Interviewer: The starting design is an antibody Fv against the N-terminal domain of Arabidopsis thaliana glutathione S-transferase U23.

Target: EEIILLDYWASMYGMRTRIALEEKKVKYEYREEDLSNKSPLLLQMNPIHKKIPVLIHEGKPICESIIQVQYIDELWPDTN

Starting design: VH: QVQLVQSGAEVKKPGASVKVSCKASGYISNDSVVNWVRQAPGQGLEWMGEIWPPDGEAYYDEKFQGRVTMTRDTSISTAYMELSRLRSDDTAVYYCARLTKRGNIISEYWGQGTTVTVSS VL: DIQMTQSPSFLSASVGDRVTITCRASQSVYKMLAWYQQKPEKAPKRLIYKASTLDSGVPSRFSGSGSGTEFTLTISSLQPEDFATYYCQQYFDPPATFGQGTKLEIK

Predicted complex (target, then binder):
């Protein structure tokens, strides 16, 4: 199950998603974006706004940090 | 040895604008974020906003909405904060701060502060 | 906005004392909390980020703990140069609000 996060280290918005994944102990691949030279993957997965963070789950992009947090909560609910 | 040097003190009348500059000297990466924080006399610290590299996208505290503009000129390693329609309660010391990352080490550098006095 | 409340607002202590300052957030900020020291007429200096990670060059007598809504800055053995005002700051959700500050006086 492939999970990739396209992010920028100083982003408060990206930090929300990083924390949500880590609190749920979800394994993911972090990819740091160079905002002066955005990757082809970022441009492909968020072509309208071309902004981080982008959460990619099984090839499908989720582009807003609040939506990403909600998505993570729904897919990995707490077991208690 | 990174240094952030801010422009000098300003005295302004209500209704005017002020533009504070923050120039980095020494090595600093183009991927740094610049934060602006102010402190009124005898008061605590107040976050104003931040400006991102390289496009200069900025995010502001809502209380300054419509009055603050943050910009940057990467070619001279300088960031700017402009506050318009000044009021007496905008009297404060204005600081810039930059976060940089080198490997896993995150460093934070502050300017010396710029005193802005708004009086009639 | 996330409100940050520090306790106490003022603290007087002797050299060698263990000092504790607390910071409470109005909602969870996870570990996205920093502690700052500010001396009179100087810019703030970050001591701790990510709730417990000590900045480079900060003496080991400083430590931070907590997550969620409750955080603590501890100075294990107070030194004369620790006279300052201390601020917590959350940076989880903009605006990146500061606490009101704790003024630490050395007896």
């Amino acid at each position: 199950e492939e999970i990739i996060l396209l992010d920028y280290w100083a982003s408060m918005y990206g930090m929300r998603t990083r924390i949500a994944l880590e609190e749920k102990k979800v394994k993911y691949e972090y990819r740091e974006e160079d905002l002066s030279n955005k990757s082809p993957l970022l441009l492909q997965m968020n072509p309208i706004h071309k902004k981080i963070p982008v959460l990619i789950h099984e090839g499908k992009p989720i582009c807003e940090s609040i939506i990403q947090v909600q998505y993570i909560d729904e897919l990995w609910p707490d077991t208690n | 040895q990174v240094q952030l040097v801010q422009s000098g003190a300003e005295v302004k009348k209500p209704g005017a604008s002020v533009k504070v500059s923050c120039k980095a000297s020494g090595y600093i990466s183009n991927d740094s974020v610049v934060n602006w924080v102010r402190q009124a006399p005898g008061q605590g610290l107040e976050w104003m906003g931040e400006i991102w590299p390289p496009d200069g996208e900025a995010y502001y505290d809502e209380k300054f909405q419509g009055r603050v503009t943050m910009t940057r000129d990467t070619s001279i390693s300088t960031a700017y904060m402009e506050l318009s329609r000044l009021r007496s309660d905008d009297t404060a010391v204005y600081y810039c701060a930059r976060l940089t990352k080198r490997g896993n080490i995150i460093s934070e550098y502050w300017g010396q502060g710029t005193t802005v006095t708004v009086s009639s | 906005d996330i409100q940050m409340t520090q306790s106490p607002s003022f603290l007087s202590a002797s050299v060698g004392d263990r000092v504790t300052i607390t910071c409470r957030a109005s909602q969870s900020v996870y570990k996205m909390l920093a502690w700052y020291q500010q001396k009179p007429e100087k810019a703030p200096k970050r001591l701790i980020y990510k709730a417990s990670t000590l900045d480079s060059g900060v003496p080991s007598r400083f430590s931070g703990s907590g997550s969620g809504t409750e955080f603590t800055l501890t100075i294990s053995s107070l030194q004369p140069e620790d006279f300052a005002t201390y601020y917590c700051q959350q940076y989880f959700d903009p605006p990146a609000t500061f606490g009101q500050g704790t003024k630490l006086e050395i007896k």

How does it sit?

Designer: Every structure and binding effect here is a prediction, however plausible, and none is measured. Numbering is sequential along each chain; H: and L: mark the binder's heavy and light chains, and target residues have no prefix.

H:Trp52 lies against Tyr8, Ser11, Leu35 and Ile52, while H:Leu99, H:Lys101 and H:Ile106 gather around Trp9. The light chain covers the helical residues Met12, Tyr13, Met15, Arg16 and Ile19. Salt bridges join H:Glu57 to Lys51 and L:Asp93 to Arg16.

Interviewer: How does H:Glu57Trp look for binding?

Designer: Unremarkable, with predicted binding about unchanged. This CDR-H2 position trades its Lys51 salt bridge for glancing contact with Tyr13 and Lys51. A new hydrogen bond from H:Glu50 to Tyr13 may compensate. The starting design stays.

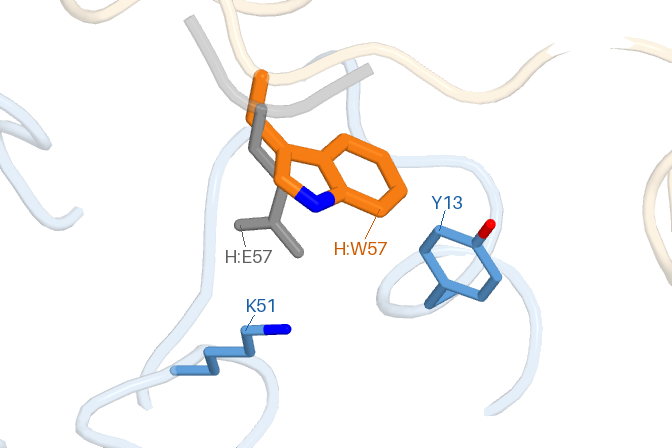
H:Glu57Trp beside Tyr13 and Lys51, with the old side chain gray, the new one orange and target residues blue. In every panel, a dashed line is a polar contact in that particular model; the text counts only contacts that most of the models share.

Interviewer: Would it bind better or worse after H:Glu50Asn + H:Trp52Val + L:Tyr30Asn + L:Asp93Gln?

Designer: Far worse, by prediction, and no reliable pose emerges. The edits remove the rings that meet Tyr8 and Ile19 and the charge facing Arg16, but the blame cannot be apportioned.

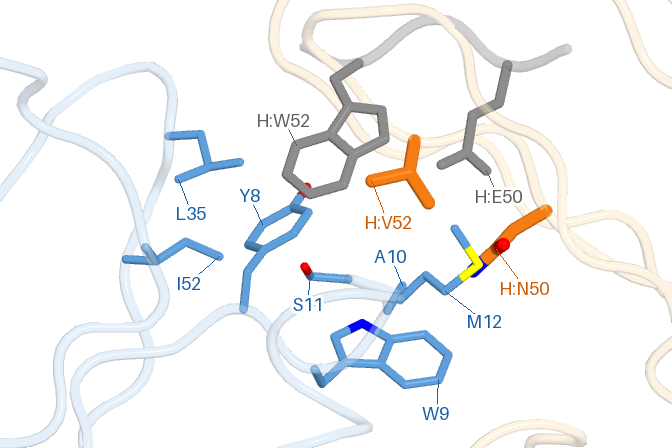
H:Trp52Val + H:Glu50Asn, with Tyr8 through Met12, Leu35 and Ile52.

Interviewer: Does the H:Lys101Phe mutant bind more tightly or more loosely than the best design so far?

Designer: Much more loosely, the prediction says. The CDR-H3 lysine rests against Trp9, and a rigid ring may not fit where that flexible, charged chain does. Without a dependable pose for the mutant, that remains a guess.

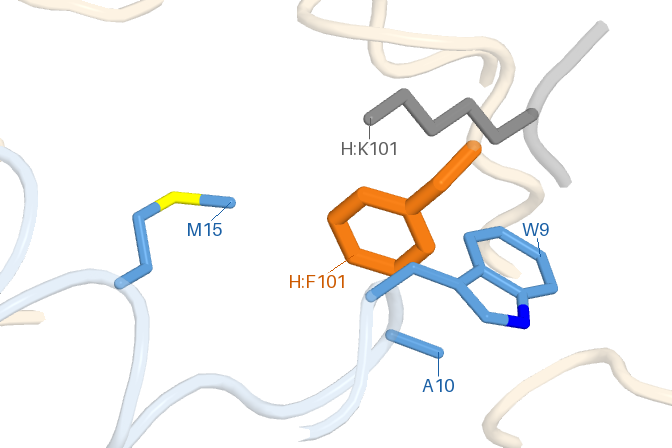
H:Lys101Phe near Trp9, Ala10 and Met15, with the old binder laid onto the new pose.

Interviewer: True or false: H:Thr100Ser makes it a weaker binder.

Designer: False; it is predicted to be slightly stronger and becomes the best design so far. Either residue only grazes Trp9. Losing a methyl group may let CDR-H3 and its neighbours settle: H:Ser32 now meets Trp9, L:Lys31 reaches Glu23, and L:Tyr30 shifts from Ile19 to Val69.

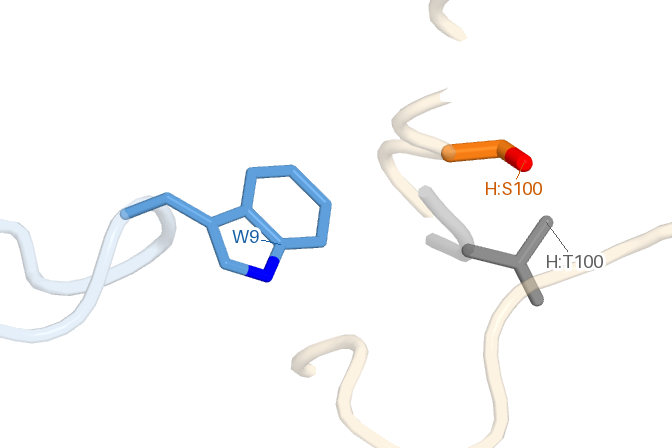
H:Thr100Ser beside Trp9.

Interviewer: Any binding benefit from H:Trp52Tyr + H:Ala58Thr + H:Ser100Val + L:Asp93Asn?

Designer: None; the set is a predicted liability. H:Tyr52 keeps Tyr8 and Ser11 and hydrogen-bonds to the Met12 backbone, but loses the tryptophan's contacts with Tyr13, Leu35 and Ile52. L:Asn93 reduces the Arg16 salt bridge to a hydrogen bond. Either loss could matter, whereas the other two positions have little or no target contact.

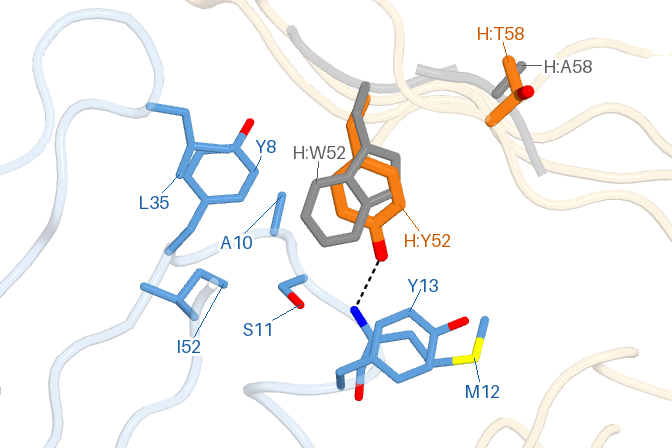
H:Trp52Tyr + H:Ala58Thr, with Tyr8, Ser11, Met12, Tyr13, Leu35 and Ile52.

Interviewer: Is binding enhanced by H:Glu57Asp + H:Ser107Glu + L:Asp93Phe + L:Ala96Leu?

Designer: No, computed binding is essentially unaltered, so the edits are dropped. The salt bridges to Lys51 and Arg16 disappear, and H:Glu107 makes no lasting contact. In CDR-L3, L:Leu96 covers Met12 more fully than alanine does, perhaps offsetting the losses.

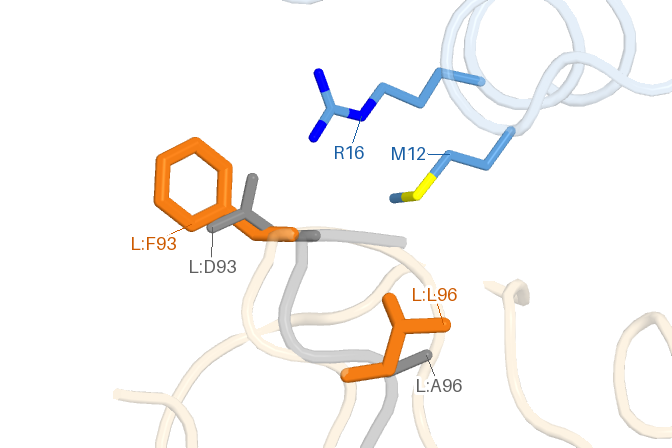
L:Asp93Phe + L:Ala96Leu beside Met12 and Arg16.

Interviewer: How does H:Trp52Ile + H:Ser100Ala + L:Lys31Arg + L:Phe92Glu look?

Designer: Very poor; predicted binding deteriorates sharply, leaving no trustworthy pose. The ring at H:52 goes, as does that of L:Phe92, which lies against Arg16 and Ile66. Lost aromatic packing is a plausible cause, though no edit is isolated.

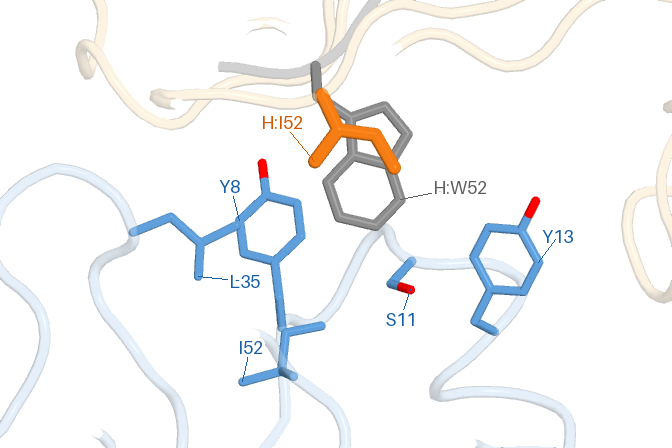
H:Trp52Ile among Tyr8, Ser11, Tyr13, Leu35 and Ile52.

Interviewer: Better or worse after H:Trp52Tyr + H:Ser100Thr?

Designer: Worse, as modelled. Tyrosine again gives up Tyr13, Leu35 and Ile52, and the contacts that arrived with H:Ser100 vanish. Since serine's advantage is slight, the smaller ring probably shares the cost in this setting.

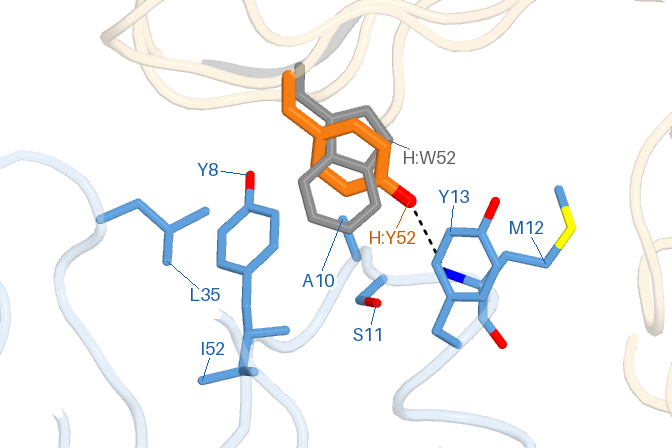
H:Trp52Tyr with Tyr8, Ser11, Met12, Tyr13, Leu35 and Ile52.

Interviewer: Does H:Pro53Phe + L:Asp93Phe bind more tightly or more loosely?

Designer: More tightly, by prediction, and both edits carry forward. H:Phe53 has no steady hold on the target, but H:Pro54 takes over the contact with Tyr8, and the framework residue H:Trp47 reaches Met12. L:Phe93 lies against Arg16 in place of the salt bridge. Replacing proline may let CDR-H2 rearrange, but neither edit can claim the gain alone.

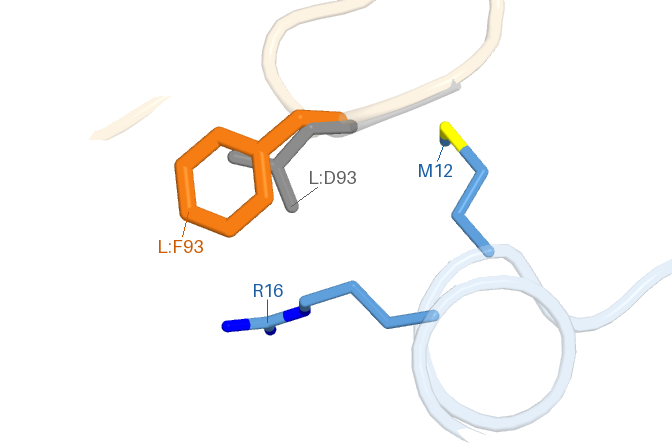
L:Asp93Phe near Met12 and Arg16, with the old binder laid onto the new pose.

Interviewer: True or false: L:Ala96Trp weakens binding.

Designer: True, it is expected to weaken. Both side chains contact Met12, but with tryptophan, H:Trp47 loses Met12 and H:Tyr59 moves there from Tyr13. Leucine seems tolerated in the earlier combination, so the bulkier indole may crowd its neighbours.

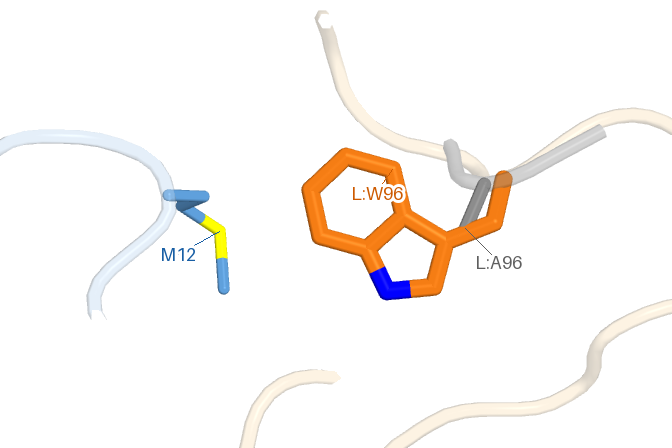
L:Ala96Trp beside Met12.

Interviewer: Any benefit from H:Glu50Leu?

Designer: None; it is a large predicted liability. The CDR-H2 glutamate only brushes Ala10 and Met12, yet with leucine, which makes no steady contact, the binder sits differently. Direct contacts don't explain so large an effect; glutamate may support the shape of the binding site.

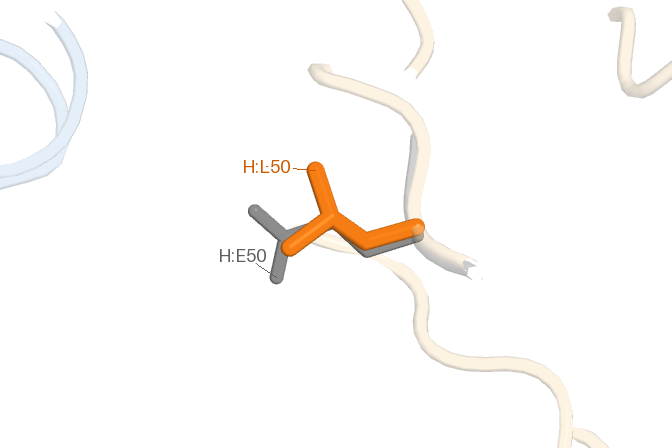
H:Glu50Leu, with the old binder laid onto the new pose.

Interviewer: Is binding enhanced by H:Trp52Tyr + H:Ser100Val?

Designer: No, it is predicted to be much the same, and the best design so far stands. Here tyrosine loses Ile52 but holds Leu35 along with Tyr8 and Ser11. Valine, like serine, just skims Trp9. A new salt bridge from H:Asp55 to Lys38 may make up for the smaller ring.

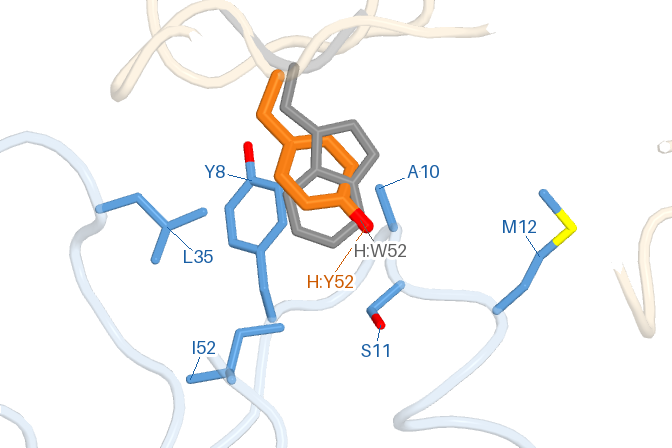
H:Trp52Tyr among Tyr8, Ser11, Leu35 and Ile52.

Interviewer: How does H:Trp52Tyr + H:Ser100Val + L:Met32Gln + L:Phe93Asp look?

Designer: Promising: predicted binding improves, and all four edits are kept. L:Asp93 restores the Arg16 salt bridge, while L:Gln32 in CDR-L1 rests on Met15 as methionine does. H:Tyr52 adds a hydrogen bond to Ser11, and the Lys38 bridge appears again. Only the light-chain edits separate this mutant from the previous one, so they seem to tip the balance, though their shares are unknown.

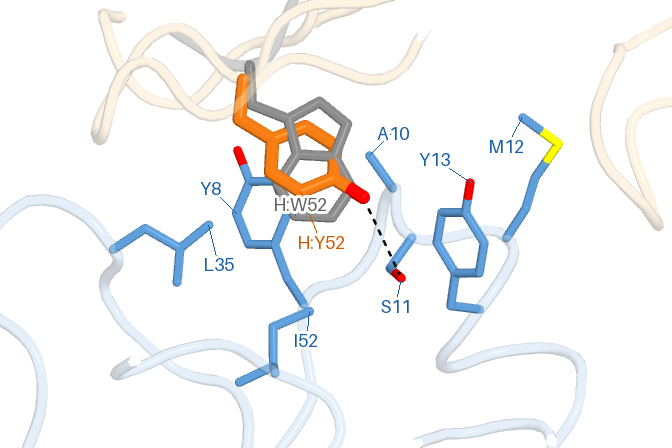
H:Trp52Tyr with Tyr8, Ala10 through Tyr13, Leu35 and Ile52.

Interviewer: Would it bind better or worse after H:Tyr52Phe?

Designer: Neither; expected binding is similar, so tyrosine stays. Phenylalanine loses the Ser11 hydrogen bond and the Leu35 contact, but lies against Tyr8, Ala10 and Ser11. The ring appears to matter more than its hydroxyl.

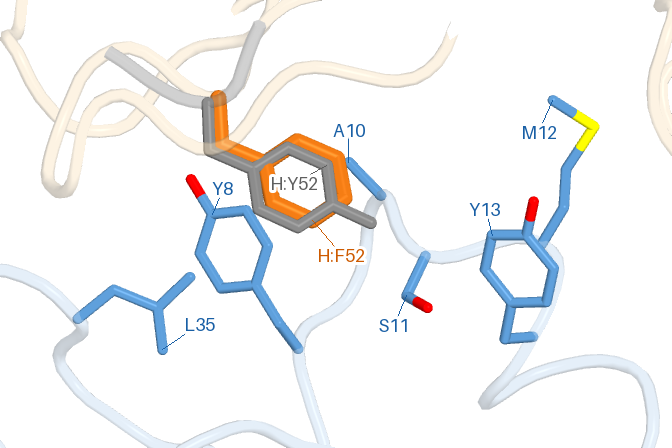
H:Tyr52Phe among Tyr8, Ala10, Ser11 and Leu35.

Interviewer: Does H:Asp31Asn bind more tightly or more loosely?

Designer: Neither; it is modelled to bind about as well and is not kept. Both residues hydrogen-bond from CDR-H1 to Tyr8 and Trp9, suggesting that the charge is dispensable.

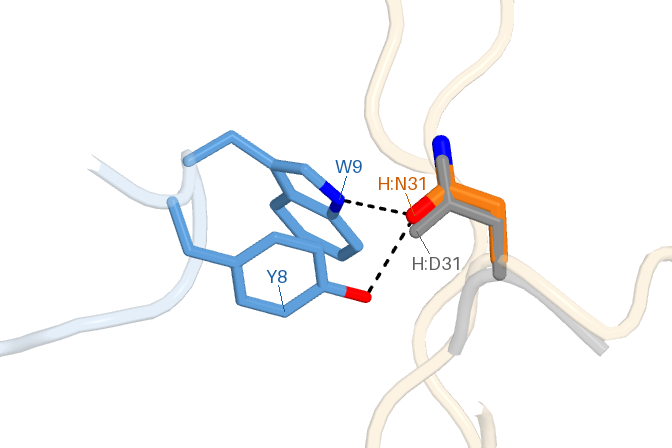
H:Asp31Asn beside Tyr8 and Trp9.

Interviewer: Which design is best overall?

Designer: The one carrying H:Trp52Tyr + H:Pro53Phe + H:Thr100Val + L:Met32Gln. It is predicted to bind far better than the start, with a confidently modelled interface.

Final design: VH: QVQLVQSGAEVKKPGASVKVSCKASGYISNDSVVNWVRQAPGQGLEWMGEIYFPDGEAYYDEKFQGRVTMTRDTSISTAYMELSRLRSDDTAVYYCARLVKRGNIISEYWGQGTTVTVSS VL: DIQMTQSPSFLSASVGDRVTITCRASQSVYKQLAWYQQKPEKAPKRLIYKASTLDSGVPSRFSGSGSGTEFTLTISSLQPEDFATYYCQQYFDPPATFGQGTKLEIK

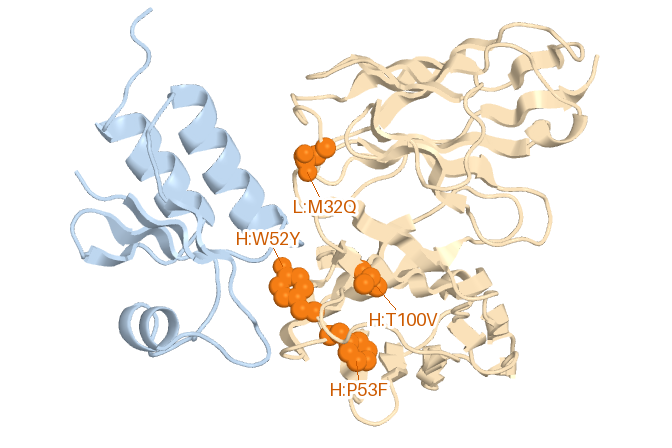
The whole final complex, with the target pale blue, the binder pale orange and side chains that differ from the start as orange spheres.

Interviewer: What does this target want from a binder?

Designer: The predictions favor close packing around its Tyr8 and Trp9 loop: an aromatic ring at H:52, a hydrogen-bonding side chain at H:31, and H:Leu99, H:Lys101 and H:Ile106 against Trp9. On the helix, they favor H:Trp47, L:Pro94 and a modestly sized residue at L:96 around Met12, with L:Gln32 on Met15.

Acidic residues at H:55, H:57 and L:93 complement Lys38, Lys51 and Arg16, although the last two bridges can be traded away in some settings. The favored design also has H:Phe53 and H:Val100, whose effects, if any, are probably indirect.

The predictions argue against leucine at H:50, phenylalanine at H:101 and tryptophan at L:96. They also disfavor aliphatic residues at H:52, though that evidence comes only from combined edits.